The starting design was a 119-residue nanobody that had no well-defined position against its target, the U2A'/phosphoprotein 32 family A C-terminal domain-containing protein from Euteleostomi. All structures and outcomes described here were computed, and none was tested in the laboratory.

Target sequence: MVKLSAELIEQAAQYTNPVRDRELDLRGYKIPVLENLGATLDQFDTVDFSDNEIRKLDGFPLLKRLKTLLMNNNRICTLTDLNIH

Starting nanobody: EVQLVESGGGVVQPGRSLRLSCAASGFTVSSYKMSWVRQAPGKGLEWIGDIETDGTTNYNPSLKSLVTISRDDSTNTLYLQMNSLRAEDTAIYYCAKLDFTGGVLEILWGKGTLVTVSS

This is the structural model for those sequences.
């Protein structure tokens, strides 16, 4: 189980994707909870959370620039799993 | 084409009430989870609340007694009613549409409307 921390965000791949959006690649870390996204400093248009263990989108979206989250292969089942804090 | 436009902001006196509107075009507001968020000067975004597709509303516990979110399907408009306004309610207010399809969450932000609470 890996906690989404500022250190993990700093280590993760960061790049400009094919549609010229800034993207943070957090795939495959076994992250169970979305937290600490303030540590991205609102620098990304897209965050890829695919292949983690996330069940809810608590605290989303608190980042104005962030418009796309890739959540494939997680544990989110319904719109009622989407909460913003 | 697809957009959200907030309106109803302005300068109001403390203790007054204000209703903000979020007019949607290019989609039906009742088909998506819709949220209100605000940003006070020099601060991060603060979630106010949301309304789910089934009409269920959820609110920030610190604001729950002061705000009401509703929508009007005939005008395709989301509303935020704010009561007993205080200086700390001064902020830019945004609405947002949340679309979770095929494992991808897309967030559409409005342009914002400024509310200034000043005596």
């Amino acid at each position: 189980m890996v906690k989404l921390s500022a250190e993990l965000i700093e280590q993760a791949a960061q790049y400009t994707n094919p549609v010229r959006d800034r993207e943070l690649d957090l795939r495959g870390y076994k992250i169970p909870v979305l937290e600490n996204l303030g540590a991205t400093l609102d620098q990304f248009d897209t965050v890829d959370f695919s292949d983690n263990e996330i069940r809810k989108l608590d605290g989303f979206p608190l980042l104005k620039r962030l418009k796309t989250l890739l959540m494939n292969n997680n544990r989110i089942c319904t719109l009622t799993d989407l909460n913003i804090h | 084409e697809v957009q959200l436009v907030e309106s109803g902001g302005g300068v109001v006196q403390p203790g007054r009430s204000l209703r903000l509107s979020c007019a949607a075009s290019g989609f039906t507001v009742s088909s998506y989870k819709m949220s209100w968020v605000r940003q006070a000067p020099g601060k991060g975004l603060e979630w106010i609340g949301d309304i789910e597709t089934d009409g269920t509303t959820n609110y920030n516990p610190s604001l729950k007694s002061l705000v009401t979110i509703s929508r009007d399907d005939s005008t395709n408009t989301l509303y935020l009613q704010m009561n007993s306004l205080r200086a700390e309610d001064t902020a830019i207010y945004y609405c947002a549409k949340l679309d979770f399809t095929g494992g991808v969450l897309e967030i559409l932000w409005g342009k914002g409307t400024l509310v200034t609470v000043s005596s």

Residues are numbered sequentially along each chain shown, not by an antibody scheme. Each variant was made from, and compared with, the best design so far, called the incumbent.

The first variant carried F100->Y and V104->M in the nanobody's third binding loop, CDR3, and underperformed the start in silico. It added a hydroxyl to an aromatic ring and lengthened a hydrophobic side chain, but neither design could be placed reliably, so contacts offered no explanation.

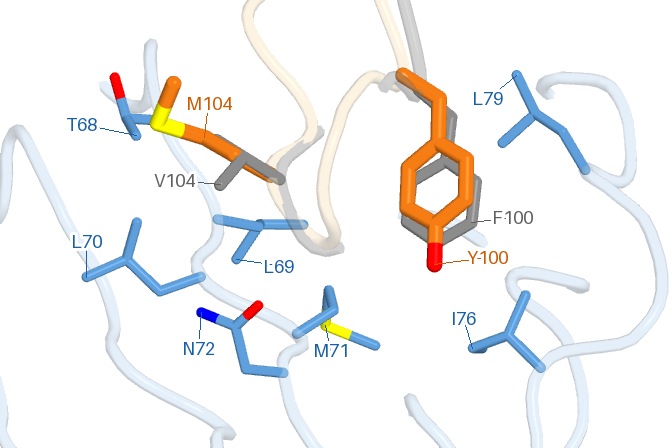
F100->Y and V104->M near target L70, M71 and L79, with old side chains gray, new ones orange and target residues blue. Each close-up shows one of several predicted models, with close polar atoms joined by dashes; the text follows the consensus of the predictions, so the two can differ.

With E52->Y in CDR2 and L105->T in CDR3, predicted binding was weaker. An acid became aromatic and a leucine became smaller and more polar, while the nanobody's position stayed uncertain.

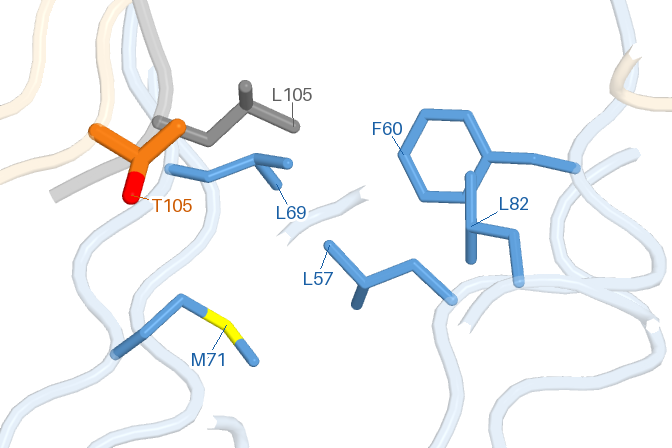
L105->T with target F60, L69 and M71.

The CDR3 mutations G103->T and L105->I gave a variant expected to be a weaker binder. Both introduced beta-branched side chains, which restrict the backbone, but no dependable interface emerged to show whether that mattered.

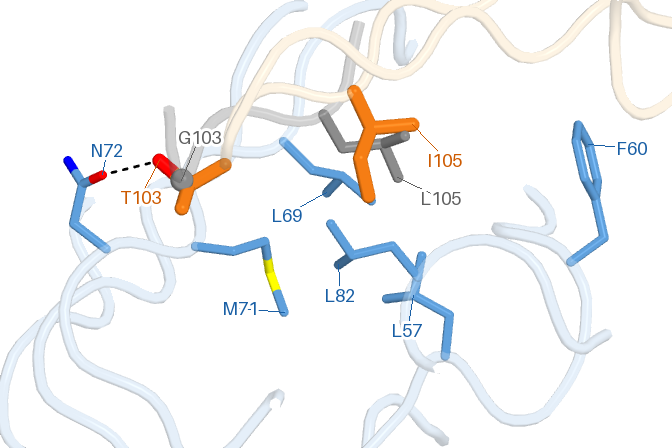
G103->T and L105->I with target L69, M71 and N72.

Pairing G103->H with L105->I also weakened predicted binding. Histidine settled the placement no more than threonine had, and the effect of the shared isoleucine could not be separated from that of its partners.

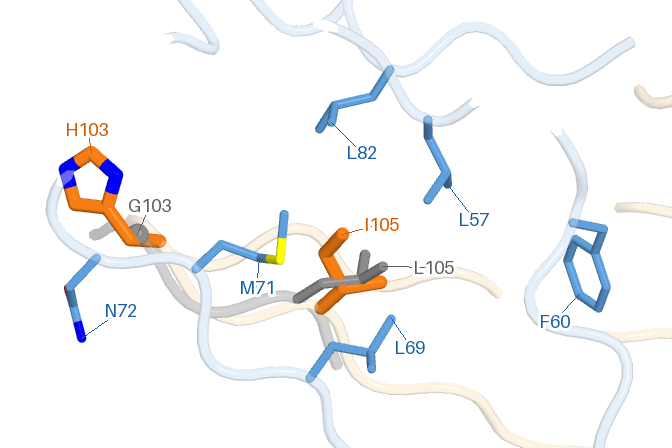
G103->H and L105->I near target L69, M71 and N72.

A variant with F100->K and V104->F underperformed in silico. It exchanged one CDR3 ring for a positive charge and added a ring further along, without producing a defined binding mode.

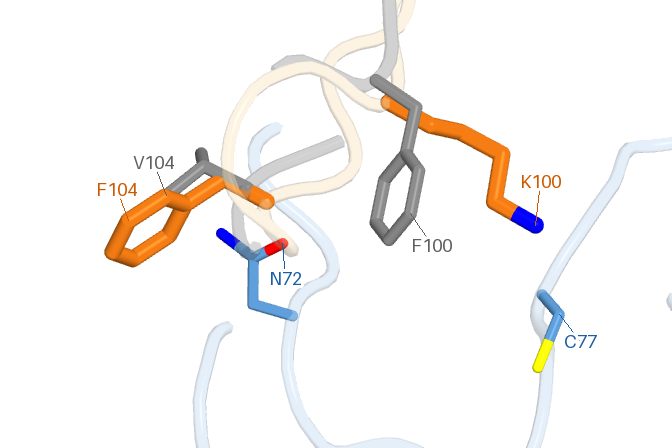
F100->K and V104->F near target N72 and C77, with the old binder laid onto the new pose.

For G102->T with L105->F, predicted binding was again weaker. The loop gained bulk at both positions, but the complex remained too uncertain to interpret.

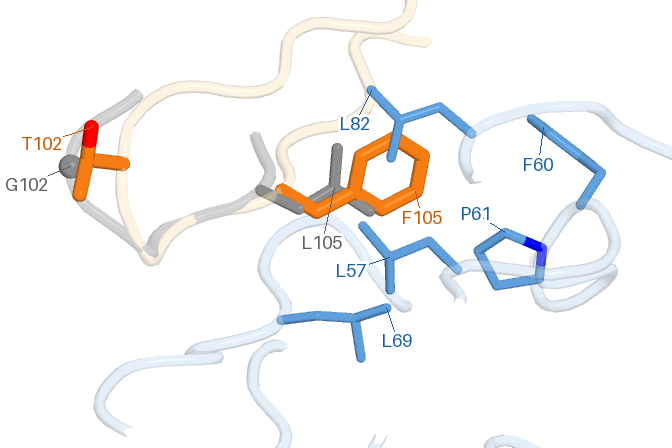
G102->T and L105->F with target F60, P61 and L69.

Combining G103->L and L105->R produced an expected weaker binder. Moving a leucine along the loop and adding a charge still left no trustworthy contacts, and the start remained the incumbent.

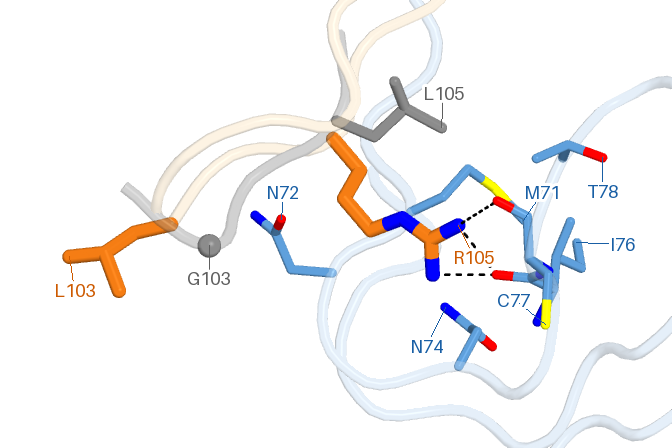
G103->L and L105->R near target M71, N72 and I76, with the old binder laid onto the new pose.

Y32->N in CDR1 and T101->S in CDR3 left predicted binding about the same. Neither of the smaller polar side chains kept a consistent contact with the target, and the mutations were not retained.

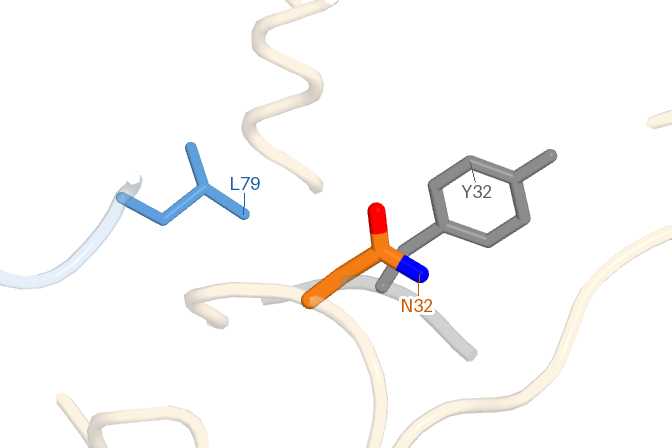
Y32->N with target L79.

The variant bearing D99->G and G103->N, both in CDR3, outperformed the start in silico by a wide margin. The nanobody now had a defined position. Its N103 made a main-chain hydrogen bond with the backbone of target M71, and both rested against and hydrogen-bonded to target N72. Binder G99 only grazed target L79, so any benefit there may have come from removing a charge near a hydrophobic surface or letting the loop bend differently. Neither mutation was tested alone, and both passed into the new incumbent.

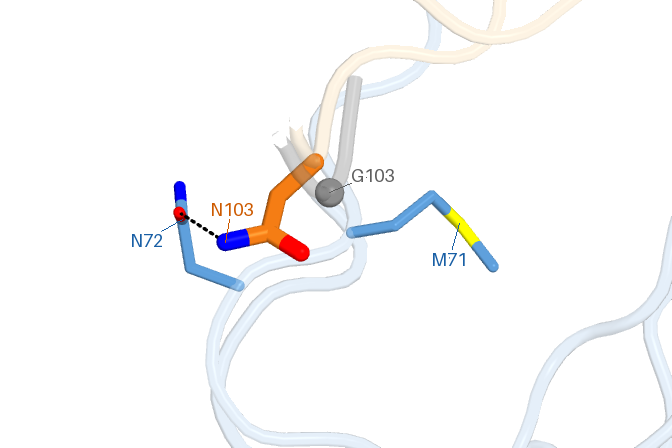
G103->N beside target M71 and N72.

On this background, F100->I and L105->Q made predicted binding far weaker. In the incumbent, F100 lay against target M71, T78 and L79, while L105 leaned on the target strand residue L69 and paired with its backbone. The variant lost its defined position. Glutamine can make the same backbone bond as leucine, so the cause may have been lost side-chain fit at either site.

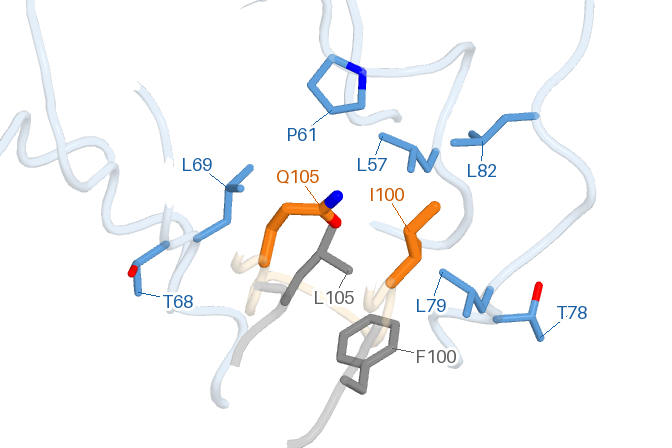
F100->I and L105->Q near target L69, T78 and L79, with the variant laid onto the earlier design's pose.

With K33->Y in CDR1 and G102->R in CDR3, the nanobody was expected to be a far stronger binder. Its K33 had only brushed target L79 and L82, whereas Y33 settled against L79 and I84. An aromatic ring plausibly suited these hydrophobic residues better than a charged lysine. Binder R102 made slight contact with target N72, where glycine had made no lasting contact.

Elsewhere, binder N58 gained a hydrogen bond to target H85, while binder N103 lost its hydrogen bond to target N72 and binder I107 lost its packing against target L69. The contacts pointed more to the tyrosine than to the arginine, though the pair was never separated. This variant became the incumbent.

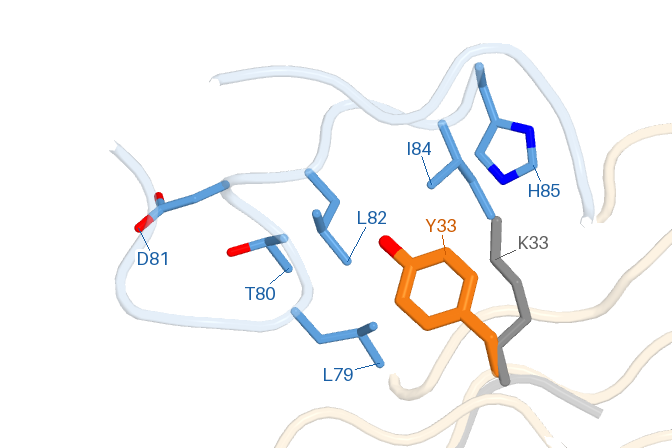
K33->Y with target L79, L82 and I84.

Y33->L together with I107->E underperformed the incumbent heavily in silico. The mutations removed the ring that met target L79 and I84 and put an acid where I107, in CDR3, had nestled against target F60 and P61. No reliable placement survived, perhaps because leucine covered less surface or because burying a carboxylate is costly.

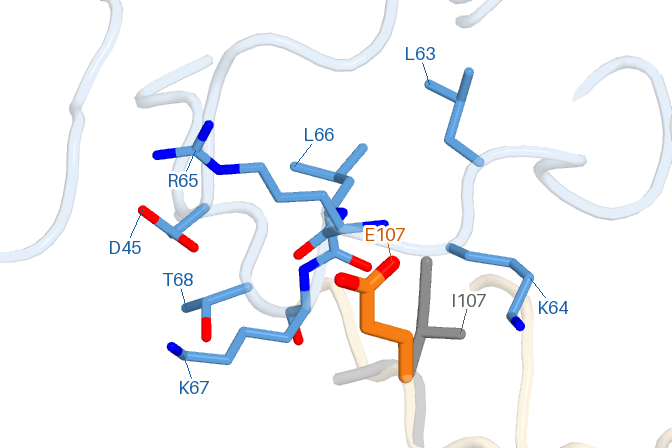
I107->E near target K64, L66 and K67, with the variant laid onto the earlier design's pose.

After Y33->D and L98->N, predicted binding was much weaker. Binder Y33 and the CDR3 residue L98 had both contacted target L79, with L98 also reaching target F60. Short polar side chains were probably poor partners for this hydrophobic patch, and the complex became ill-defined.

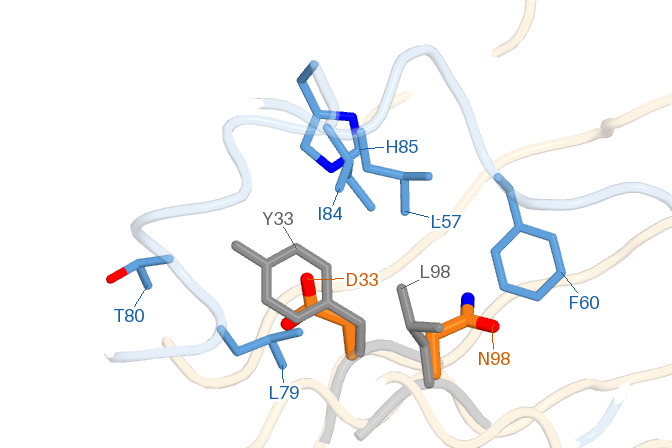
Y33->D and L98->N near target F60, L79 and I84, with the variant laid onto the earlier design's pose.

The mutations D50->L and F100->I yielded an expected far weaker binder. Leucine could not reproduce the hydrogen bond from D50, in CDR2, to target H85. Isoleucine lacked the broad ring with which F100 had spanned target M71 and I76 through L79. Either loss could have explained why the variant had no settled position.

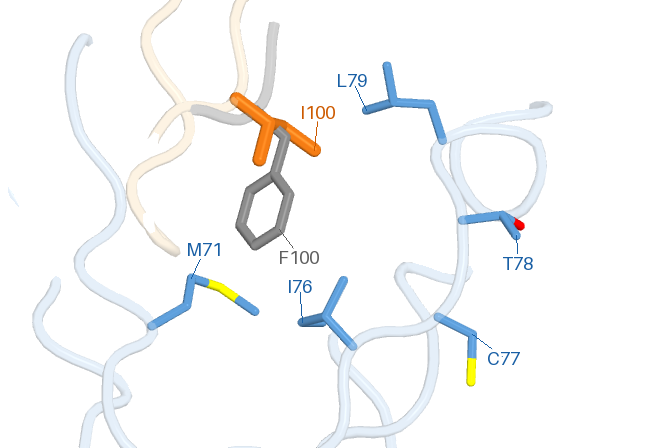
F100->I with target M71, I76, C77, T78 and L79.

D50->E with L105->F greatly underperformed in silico. Here the interface could still be read: E50 kept the charge of D50 but lost its hydrogen bond to target H85. Binder F105 kept the backbone pairing and packing with target L69 and also reached L57, P61, L79 and L82, while binder N103 gained packing against target M71.

However, binder N58 lost its own bond to H85, and binder Y33 and V37 lost their packing against target I84 and L62, respectively. The longer acid or the larger ring may have shifted the nanobody, so that richer contacts at one site came at the expense of others.

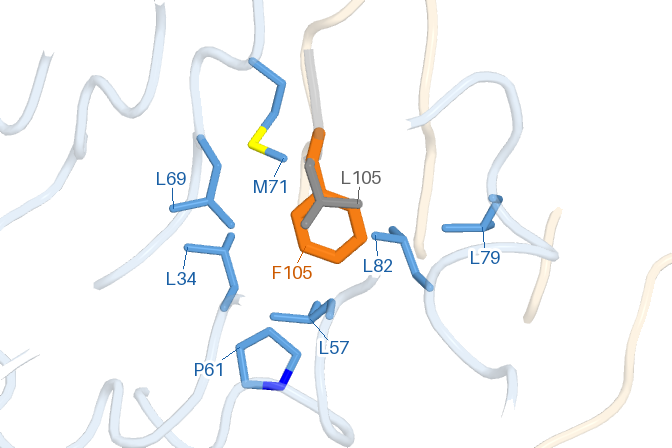
L105->F among target L57, P61, L69, L79 and L82.

Introducing L105->Y and I107->K weakened predicted binding sharply. The original residues had paired with the backbone of target L69 and K67 while making hydrophobic contacts. The variant could not be placed with confidence, possibly because tyrosine crowded the strand or lysine brought a charge against target F60 and P61.

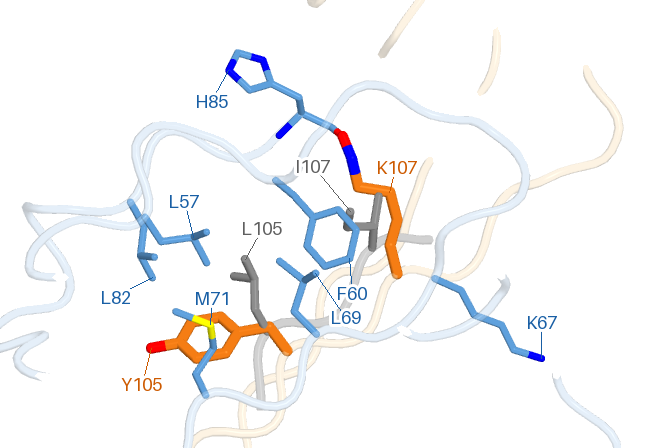
L105->Y and I107->K with target F60, K67 and L69.

The variant with N103->G and E106->Q performed about as well as the incumbent in silico. G103 gave up the packing against target N72 but kept the backbone bond to M71, which needs no side chain. Q106 skimmed target K67 and T68, much as E106 had skimmed K67, and binder L105 gained contact with target M71. The asparagine side chain therefore seemed dispensable in this setting, although the incumbent was kept.

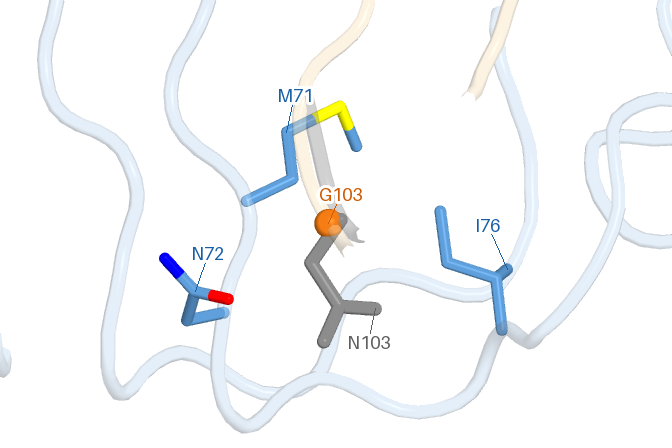
N103->G beside target M71, N72 and I76.

E106->L combined with I107->Q was expected to give a much weaker binder. E106 had been only in marginal contact with target K67, whereas I107 had sat against target F60 and P61. Making position 107 polar was thus the likelier reason that the placement became uncertain, though the new leucine could not be excluded.

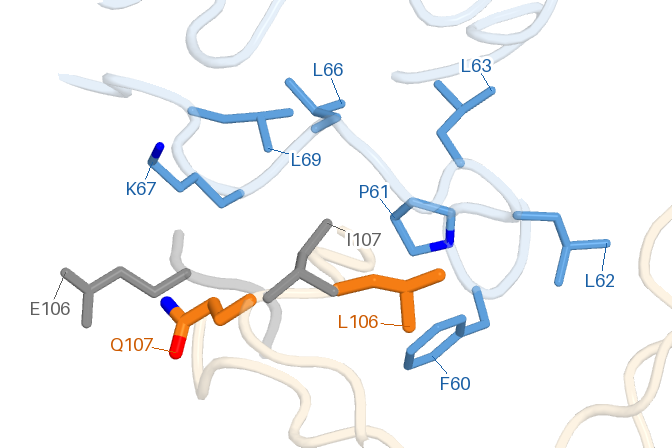
E106->L and I107->Q near target F60, P61 and K67, with the variant laid onto the earlier design's pose.

The best design overall carried K33->Y, D99->G, G102->R and G103->N. Its interface was modelled with confidence, and its predicted binding was far stronger than that of the start.

Final nanobody: EVQLVESGGGVVQPGRSLRLSCAASGFTVSSYYMSWVRQAPGKGLEWIGDIETDGTTNYNPSLKSLVTISRDDSTNTLYLQMNSLRAEDTAIYYCAKLGFTRNVLEILWGKGTLVTVSS

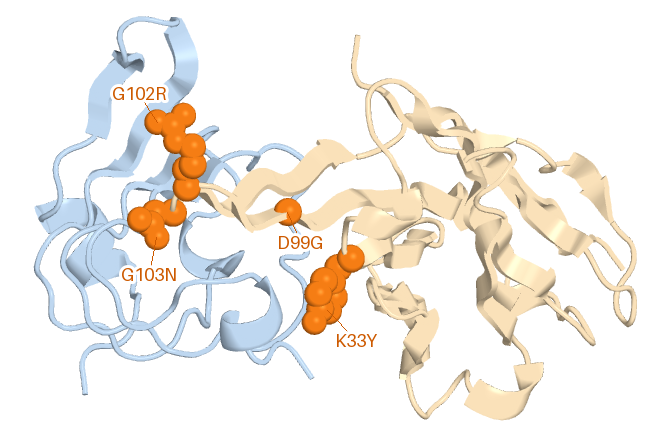
The whole final complex, with the target pale blue, the binder pale orange and the side chains that differ from the start as orange spheres.

Against this target, the predictions favored a binder that combined backbone pairing with well-fitted hydrophobic cover. CDR3 positions 103, 105 and 107 bonded to the backbone of target M71, L69 and K67, with binder V104 resting on target L70. Aromatic Y33 and F100 and aliphatic L98 gathered around target L79. Target F60 was surrounded by binder S35, A96, L98 and I107 and the framework residues V37, W47 and W109, while framework L45 and Y94 met target K64. Polar D50, E52 and N58 in CDR2 supplied hydrogen bonds to target H85.

The favored side chains were tyrosine at 33, aspartate at 50, leucine at 98 and 105, phenylalanine at 100 and isoleucine at 107, in a loop with glycine at 99 and arginine at 102. Glycine at 103 and glutamine at 106 were tolerated together. The predictions argued against removing the ring at 33, placing polar or charged residues at 98 or 107, and replacing D50, F100 or L105, even with close relatives. Because every mutation came with a partner, these preferences remain inferences about individual positions.